User: How does a nanobody grip a site that mixes acidic side chains and arginines with aromatic rings and other nonpolar groups, spread over strands and loops? The target is an AraC family transcriptional regulator from Betaproteobacteria, possibly just one domain of it.

Target sequence: MTLYSTFEAFKAAAEEEGFDEVLVREWGPLHETAEHEHPFDVRAQMVSGDFWLTLNGQTQHLKPGDTFRVPRHTRHSEKYGPAGATFWAARAN

Starting nanobody: DVQLQESGGGLVQAGGSLRLSCAASGSISSFQVMGWWRQAPGKEREFVARILSSGSIKLADSVKGRFTISIDSAENTLALQMNRLKPEDTAVYYCFADYRDDYWGQGTQVTVSS

Predicted starting complex, target first:
């Protein structure tokens, strides 16, 4: 699994793979979401903080350097640690 | 919290035009992505158009040449100009914005009659 040291490298790779937009997502301390879904695919790399992603009945604890996916129309919920979290996200519309 | 409110939907004859607007409660210049998605009865929500904070625009193939997306900073609104409307454009149109979180409007109905 390729990990990127800069946003620019992550973005360039994602654009080459055909993703439609690439964003920095920043989440505040102890933020939580209800279960939800979105109509676009997401592929992401954790940069800082802690993130607990629950989907498909399982919870993953994601730390800096971990990668994750949320396919479109997949019900999921999110919980962020006491320092929040930052990840880079590529989206396919 | 950011609130998005669509307006400008309605009933129009095929070949006609409509202009949708989306008012945001926060500064529209703060969003990384703003755009429009639509959902026809019995179908999944589909991408229509989006504009990035950089000004980069992407349109779905089915609407290229007919629809135009823009930001009006003075009015703090996102707009979708829809020309040469077809019956297959009939759907609920949702405004979407990404500012720290994902925000969706409640939707506005567009109905294109033959």
């Amino acid at each position: 699994m390729t990990l990127y040291s800069t946003f620019e490298a992550f973005k360039a790779a994602a654009e080459e793979e055909g993703f439609d937009e690439v964003l920095v997502r920043e989440w505040g301390p102890l933020h939580e979401t209800a279960e939800h879904e979105h109509p676009f695919d997401v592929r992401a790399q954790m940069v800082s903080g802690d993130f607990w992603l629950t989907l498909n009945g399982q919870t993953q604890h994601l730390k800096p350097g971990d990668t994750f996916r949320v396919p479109r129309h997949t019900r999921h919920s999110e919980k962020y640690g006491p320092a929040g979290a930052t990840f880079w996200a590529a989206r396919a519309n | 919290d950011v609130q998005l409110q669509e307006s400008g939907g309605g009933l129009v004859q095929a070949g006609g035009s409509l202009r949708l607007s989306c008012a945001a409660s926060g500064s529209i210049s703060s969003f990384q992505v703003m755009g429009w998605w639509r959902q026809a009865p019995g179908k999944e929500r589909e991408f229509v158009a989006r504009i990035l904070s950089s000004g980069s625009i992407k349109l779905a193939d089915s609407v290229k040449g007919r629809f135009t997306i823009s930001i009006d900073s003075a009015e703090n609104t996102l707009a979708l100009q829809m020309n040469r409307l077809k019956p297959e454009d009939t759907a609920v149109y949702y405004c979407f914005a990404d500012y720290r979180d994902d925000y969706w409007g409640q939707g506005t109905q567009v109905t294109v009659s033959s």

Advisor: It has to cover nonpolar surface while giving a partner to each charge it takes out of water. Any effect on binding described here is estimated from computed structures and has not been tested experimentally. Residues are numbered sequentially along each chain, not by an antibody scheme.

User: The first candidate changes Asp101 to Tyr in the binder's CDR3 loop, where the aspartate rests against target Trp27. Is it predicted to bind less well than the starting design?

Advisor: Yes, far less well. No reliable binding pose emerges, so the new contacts are unknown. A bulky ring may be hard to accommodate in this part of the loop. The starting design remains the incumbent, the best so far and the basis for the next candidate.

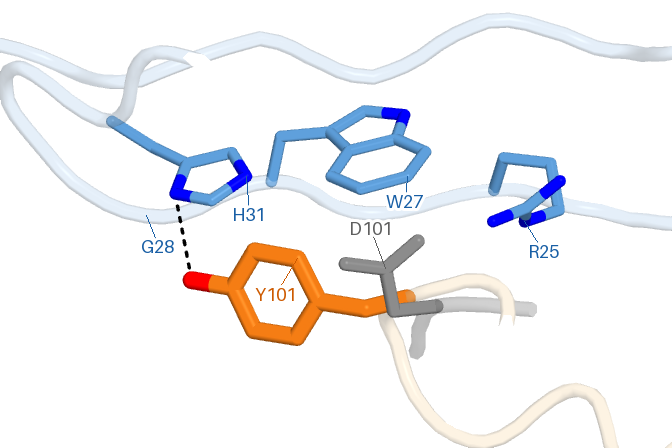
Asp101 to Tyr is shown near target Arg25, Trp27 and His31, with the old side chain gray, the new one orange and target residues blue. Dashes in these pictures mark polar contacts in a single prediction; some don't hold up in repeat predictions, and the text doesn't count them.

User: Binder Asp98, also in CDR3, forms salt bridges with target Arg25 and Arg91. Would ordering Asp98 to Glu give me a better binder?

Advisor: No, a much worse one is predicted, with no dependable pose. Glutamate keeps the charge, but its extra methylene may push the carboxylate out of position between the arginines.

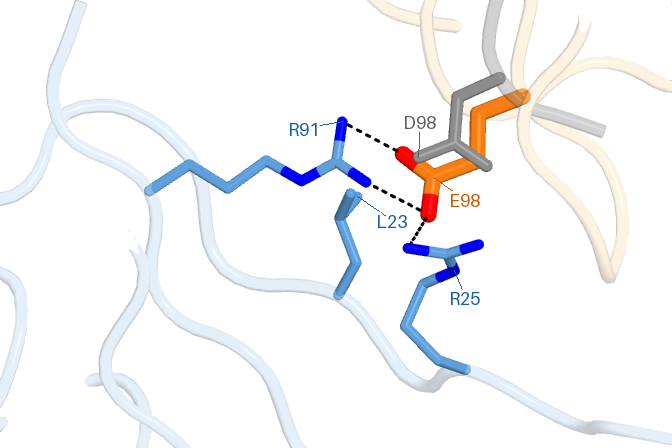
Asp98 to Glu is shown with target Leu23, Arg25 and Arg91.

User: Would Asp98 to Asn, at that same salt-bridging position, disrupt binding?

Advisor: Yes, modeled binding is severely disrupted, and the nanobody's placement becomes uncertain. Asparagine is about the size of aspartate but neutral, which suggests that the arginines need the charge as well as the fit.

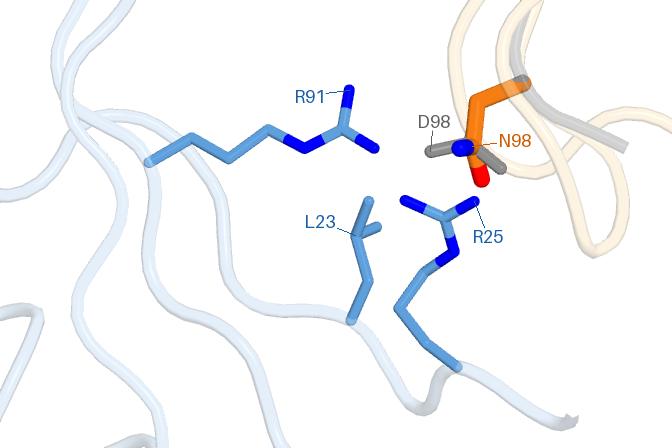
Asp98 to Asn is laid onto the incumbent's pose beside target Leu23, Arg25 and Arg91.

User: In CDR1, binder Gln32 lies against target Leu23 and hydrogen-bonds to the backbone of target Val24. Verdict on Gln32 to Val?

Advisor: Strongly detrimental in the prediction, which yields no trustworthy complex. Valine is shorter and its side chain cannot hydrogen-bond, so it probably gives up the link to the target strand.

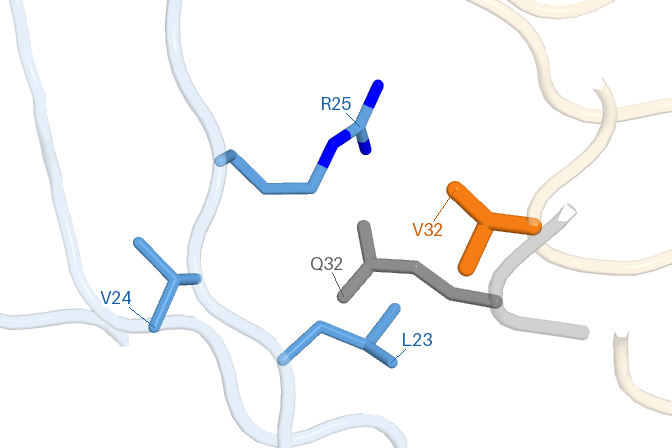
Gln32 to Val appears alongside target Leu23, Val24 and Arg25.

User: Binder Asp102 in CDR3 also pairs with target Arg25 and Arg91. Does the Asp102 to Trp candidate bind less well than the incumbent?

Advisor: Yes, it is expected to bind far less well. Its pose is too uncertain to read contacts from, but the large indole may sacrifice the salt bridges without fitting well enough to replace them.

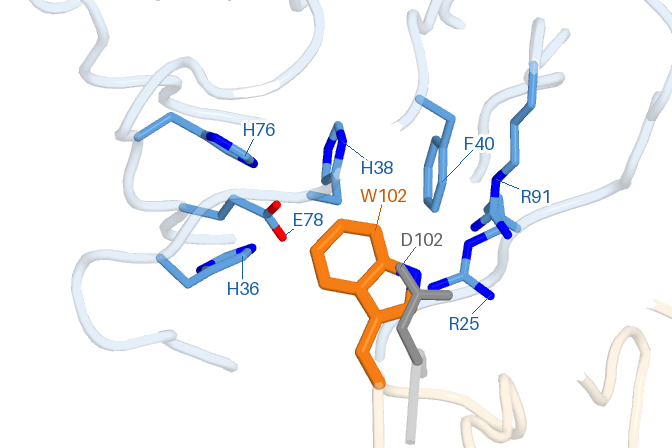
Asp102 to Trp is drawn among target Arg25, His36, His38, Phe40 and Arg91.

User: Back at binder Asp98, which faces the same arginines, would ordering Asp98 to Ser improve on what I have?

Advisor: No, the prediction is a much worse binder without a settled pose. A short, neutral hydroxyl is probably a poor substitute for the carboxylate. The starting design is still the incumbent.

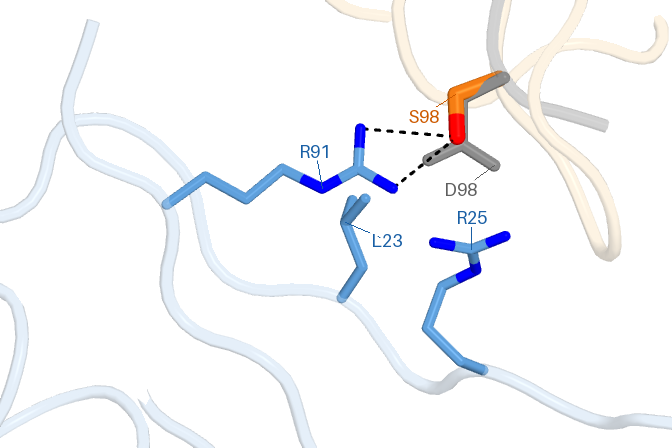
Asp98 to Ser is shown near target Leu23, Arg25 and Arg91.

User: Would Asp102 to Tyr, replacing the binder's other partner for target Arg25 and Arg91, disrupt binding?

Advisor: No, it enhances predicted binding, and this candidate becomes the incumbent. The tyrosine trades the salt bridges for packing against target Arg25, His38 and Phe40. Some contacts disappear elsewhere: binder Gln32 leaves target Leu23, binder Arg100 loses its backbone hydrogen bond to target Arg25, and binder Asp101 eases off target Trp27. The new packing apparently outweighs these losses, perhaps because Asp98 still supplies a countercharge and tyrosine fits where the larger tryptophan does not.

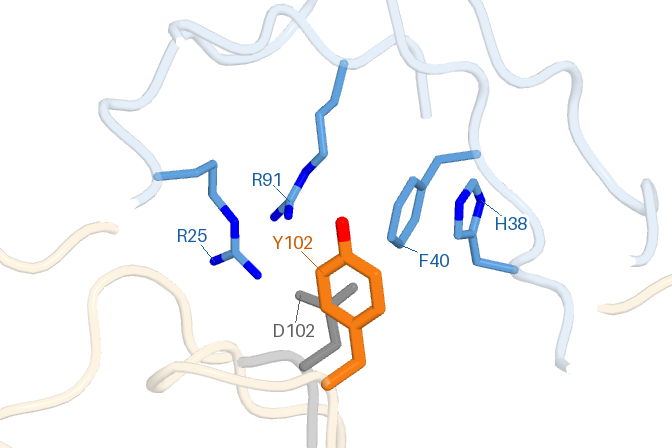
Asp102 to Tyr is shown with target Arg25, His38, Phe40 and Arg91.

User: Verdict on Tyr102 to Ala, which removes the ring lying against target Arg25, His38 and Phe40?

Advisor: Highly detrimental, as computed, with no convincing pose. A methyl group offers neither tyrosine's broad surface nor aspartate's charge, which likely explains the loss. Tyr102 stays.

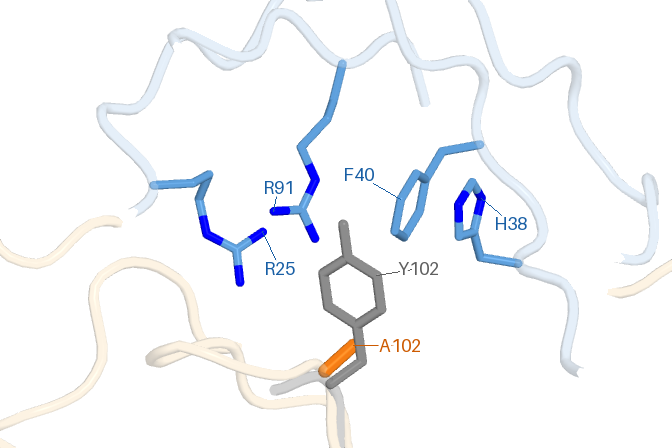
Tyr102 to Ala appears beside target Arg25, His38, Phe40 and Arg91.

User: Binder Asp101 now only grazes target Arg25, Trp27, His31 and Thr33. Does the Asp101 to Gly candidate bind less well than the incumbent?

Advisor: No, it is predicted to bind better, so Gly101 joins Tyr102 in the incumbent. Glycine only brushes target Arg25 and Trp27, so its contacts don't explain the gain. It may let the loop bend more comfortably, which would also fit the poor result for tyrosine here.

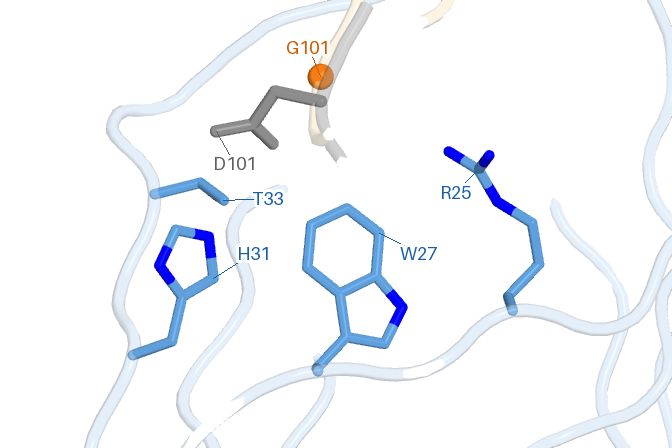
Asp101 to Gly is drawn with target Arg25, Trp27, His31 and Thr33.

User: The next candidate combines Leu52 to Phe, Asp98 to Asn and Tyr102 to Lys. Binder Leu52 in CDR2 hardly reaches target Glu21, Asp98 bridges the target arginines, and Tyr102 now sits against target His36, His38 and Phe40. Would ordering it give me a better binder?

Advisor: No, a far worse one is expected, and it cannot be placed reliably. Asp98 to Asn is already damaging alone in the starting design, and lysine may be repelled by the arginines, but the blame can't be apportioned.

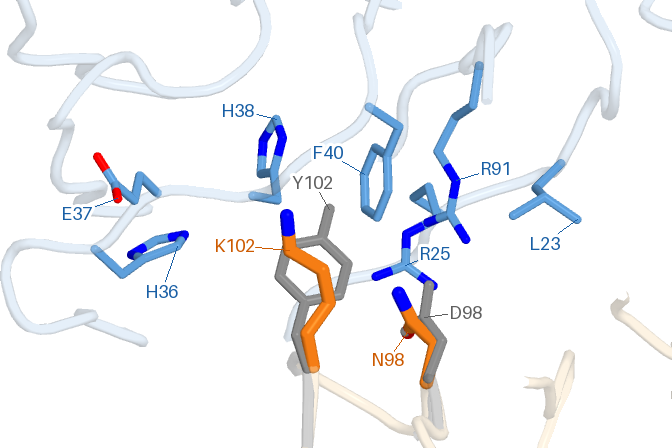
Tyr102 to Lys and Asp98 to Asn are laid onto the incumbent's pose near target Arg25, His36, His38, Phe40 and Arg91.

User: Would Tyr102 to Glu alone, replacing the ring against the target's histidines and Phe40, disrupt binding?

Advisor: Yes, predicted binding is badly disrupted. Glutamate forms salt bridges with target Arg25 and Arg91 and still meets Phe40, but the histidine packing goes, as does a hydrogen bond that binder Gln32 makes to target Arg25 in the incumbent. Extra charge pairing seems to be worth less here than a well-seated ring, possibly because burying a carboxylate means stripping away its water.

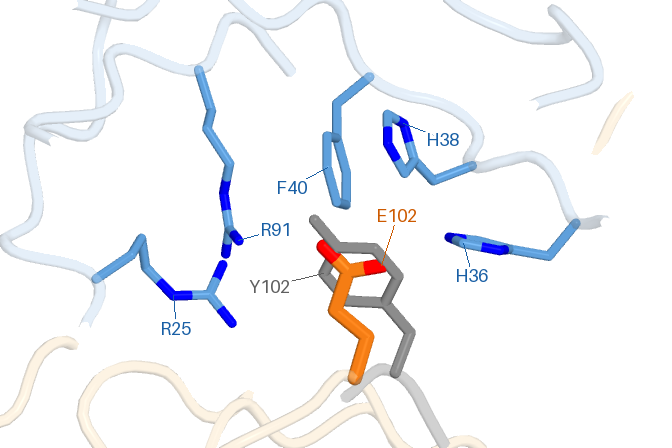
Tyr102 to Glu is shown among target Arg25, His36, His38, Phe40 and Arg91.

User: In the binder's CDR3, Phe96 contacts target Phe40, Gly101 skims target Arg25 and Trp27, and Tyr102 covers the target's histidines and Phe40. Verdict on Phe96 to Trp, Gly101 to Ser and Tyr102 to Leu together?

Advisor: Very detrimental by prediction, with no well-defined complex. Tryptophan might crowd target Phe40, serine might restrict the loop, and leucine lacks a flat face, though none is tested alone.

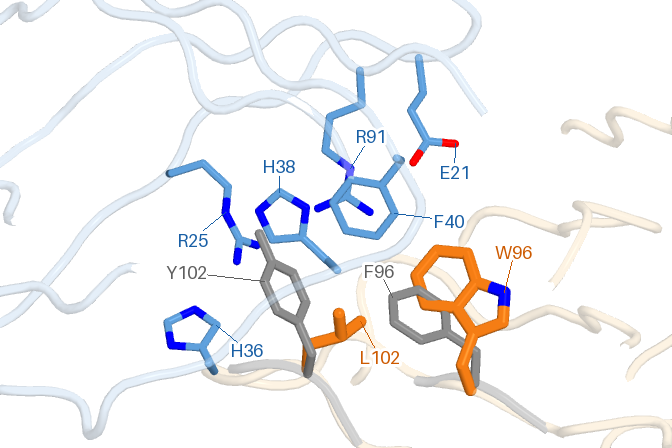
Tyr102 to Leu and Phe96 to Trp are overlaid on the incumbent's pose with target His36, His38, Phe40 and Arg91.

User: Binder Asp98 still pairs with target Arg25 and Arg91. Does the Asp98 to Gly candidate bind less well than the incumbent?

Advisor: Yes, much less well in the model, and its pose is unresolved. Glycine presumably leaves the arginines without their countercharge. Along with the glutamate, asparagine and serine results, this suggests that both charge and reach matter.

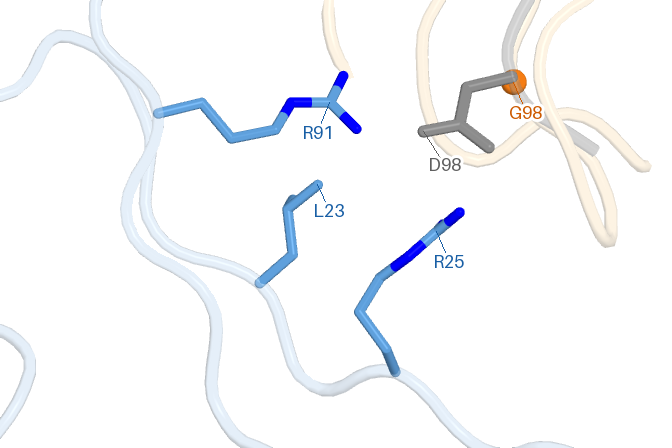
Asp98 to Gly is laid onto the incumbent's pose near target Leu23, Arg25 and Arg91.

User: Consider Phe96 to Tyr, Gly101 to Val and Tyr102 to Phe, altering the binder's rings against target Phe40 and its glycine near target Trp27. Would ordering that give me a better binder?

Advisor: No, it is computed to be far worse, with no credible pose. The ring changes only add or remove a hydroxyl, while branched valine could strain a bend that glycine allows. Since they come together, this doesn't establish that Tyr102 needs its hydroxyl.

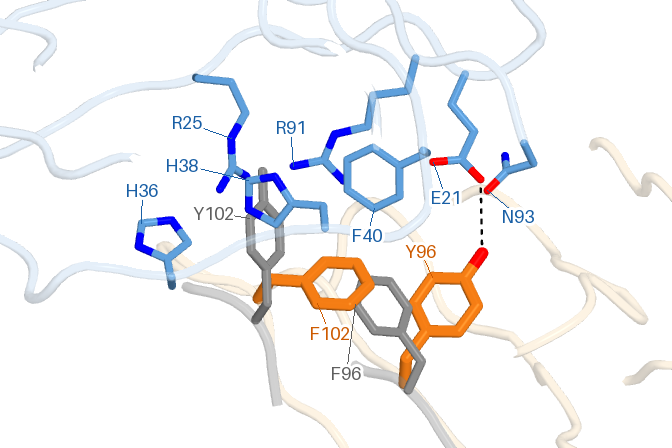
Tyr102 to Phe and Phe96 to Tyr appear with target His36, His38, Phe40, Arg91 and Asn93.

User: Binder Arg100 and Gly101 make only glancing contact with target Trp27, while Tyr102 lies on the target's histidines and Phe40. Would Arg100 to Lys, Gly101 to Tyr and Tyr102 to Asn disrupt binding?

Advisor: Yes, a severe loss is predicted, and the arrangement of the complex is unclear. Adding bulk at 101 and removing the ring at 102 both echo unfavorable single mutations, so either could contribute. The incumbent is unchanged.

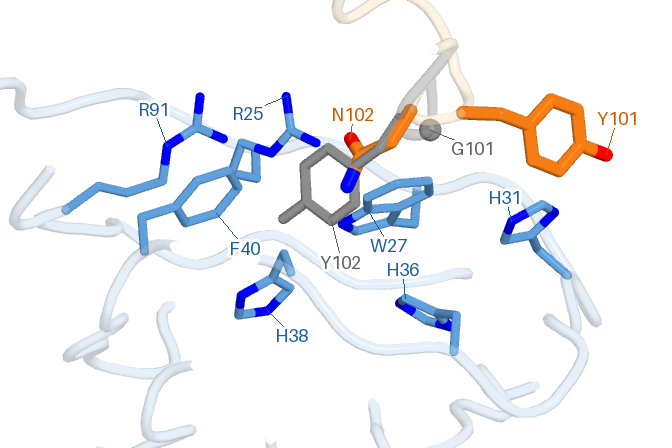
Tyr102 to Asn and Gly101 to Tyr are overlaid on the incumbent's pose beside target Arg25, Trp27, His36, His38 and Phe40.

User: Binder Met34 in CDR1 and Tyr99 in CDR3 have no consistent contact with the target, and Arg100 just brushes target Trp27. Verdict on Met34 to Val, Tyr99 to Lys and Arg100 to Gln?

Advisor: Beneficial in the prediction, and all three pass into the incumbent. Gln100 hydrogen-bonds to the backbone of target Glu26 and rests against target Trp27, while Val34 and Lys99 make no lasting contact. The glutamine's amide is a plausible source of the gain, but it isn't isolated, and the other mutations could help by shaping the loops.

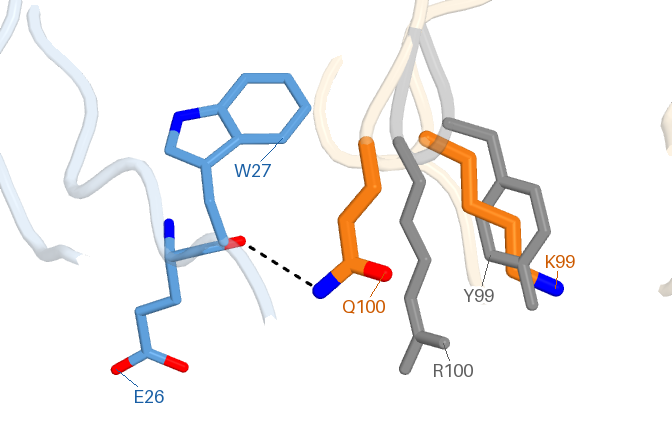
Arg100 to Gln and Tyr99 to Lys are shown with target Glu26 and Trp27.

User: Binder Val33 in CDR1 sits against target Leu23. Does the Val33 to Ile candidate bind less well than the incumbent?

Advisor: Yes, far less well, as modeled. Isoleucine touches target Glu21 as well as Leu23, but binder Tyr102 loses its packing against target His36. The added carbon may nudge the nanobody enough to loosen the fit elsewhere. Val33 stays.

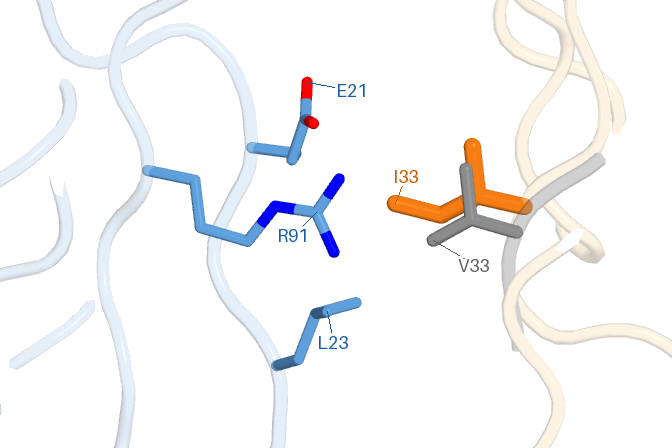
Val33 to Ile is drawn beside target Glu21, Leu23 and Arg91.

User: Which design comes out best overall?

Advisor: The one carrying Met34 to Val, Tyr99 to Lys, Arg100 to Gln, Asp101 to Gly and Asp102 to Tyr. It is predicted to bind far better than the start, with a confidently modeled interface.

Final nanobody: DVQLQESGGGLVQAGGSLRLSCAASGSISSFQVVGWWRQAPGKEREFVARILSSGSIKLADSVKGRFTISIDSAENTLALQMNRLKPEDTAVYYCFADKQGYYWGQGTQVTVSS

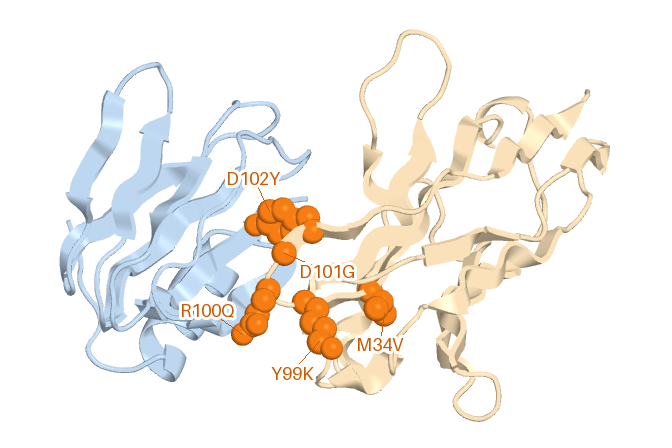
The whole final complex is shown with the target pale blue, the binder pale orange and the side chains that differ from the start as orange spheres.

User: So what does this target want from a binder?

Advisor: The predictions favor a short acid, Asp98, facing target Arg25 and Arg91, and a flat ring, Tyr102, against target His36, His38 and Phe40. Between them, they favor flexible Gly101 and, as part of a set with Val34 and Lys99, the neutral amide of Gln100 beside target Glu26 and Trp27. In CDR1, they favor Gln32 for hydrogen bonds to target Val24 and Arg25, and compact Val33 against target Leu23.

The rest of the modeled interface is never probed by single mutations. Binder Arg50 and Lys58 pair with target Glu21 and Asp20, respectively, and binder Leu52 leans on that glutamate. Binder Glu44 hydrogen-bonds to target His73. The binder's aromatic Trp37, Phe47, Phe96 and Trp104 together cover target Pro39, Phe40 and Asn93.

In the binder, the predictions argue against lengthening or neutralizing Asp98, putting valine at 32, enlarging Val33 or placing a bulky ring at 101. At 102 they disfavor tiny alanine, oversized tryptophan and even glutamate, despite the salt bridges it forms.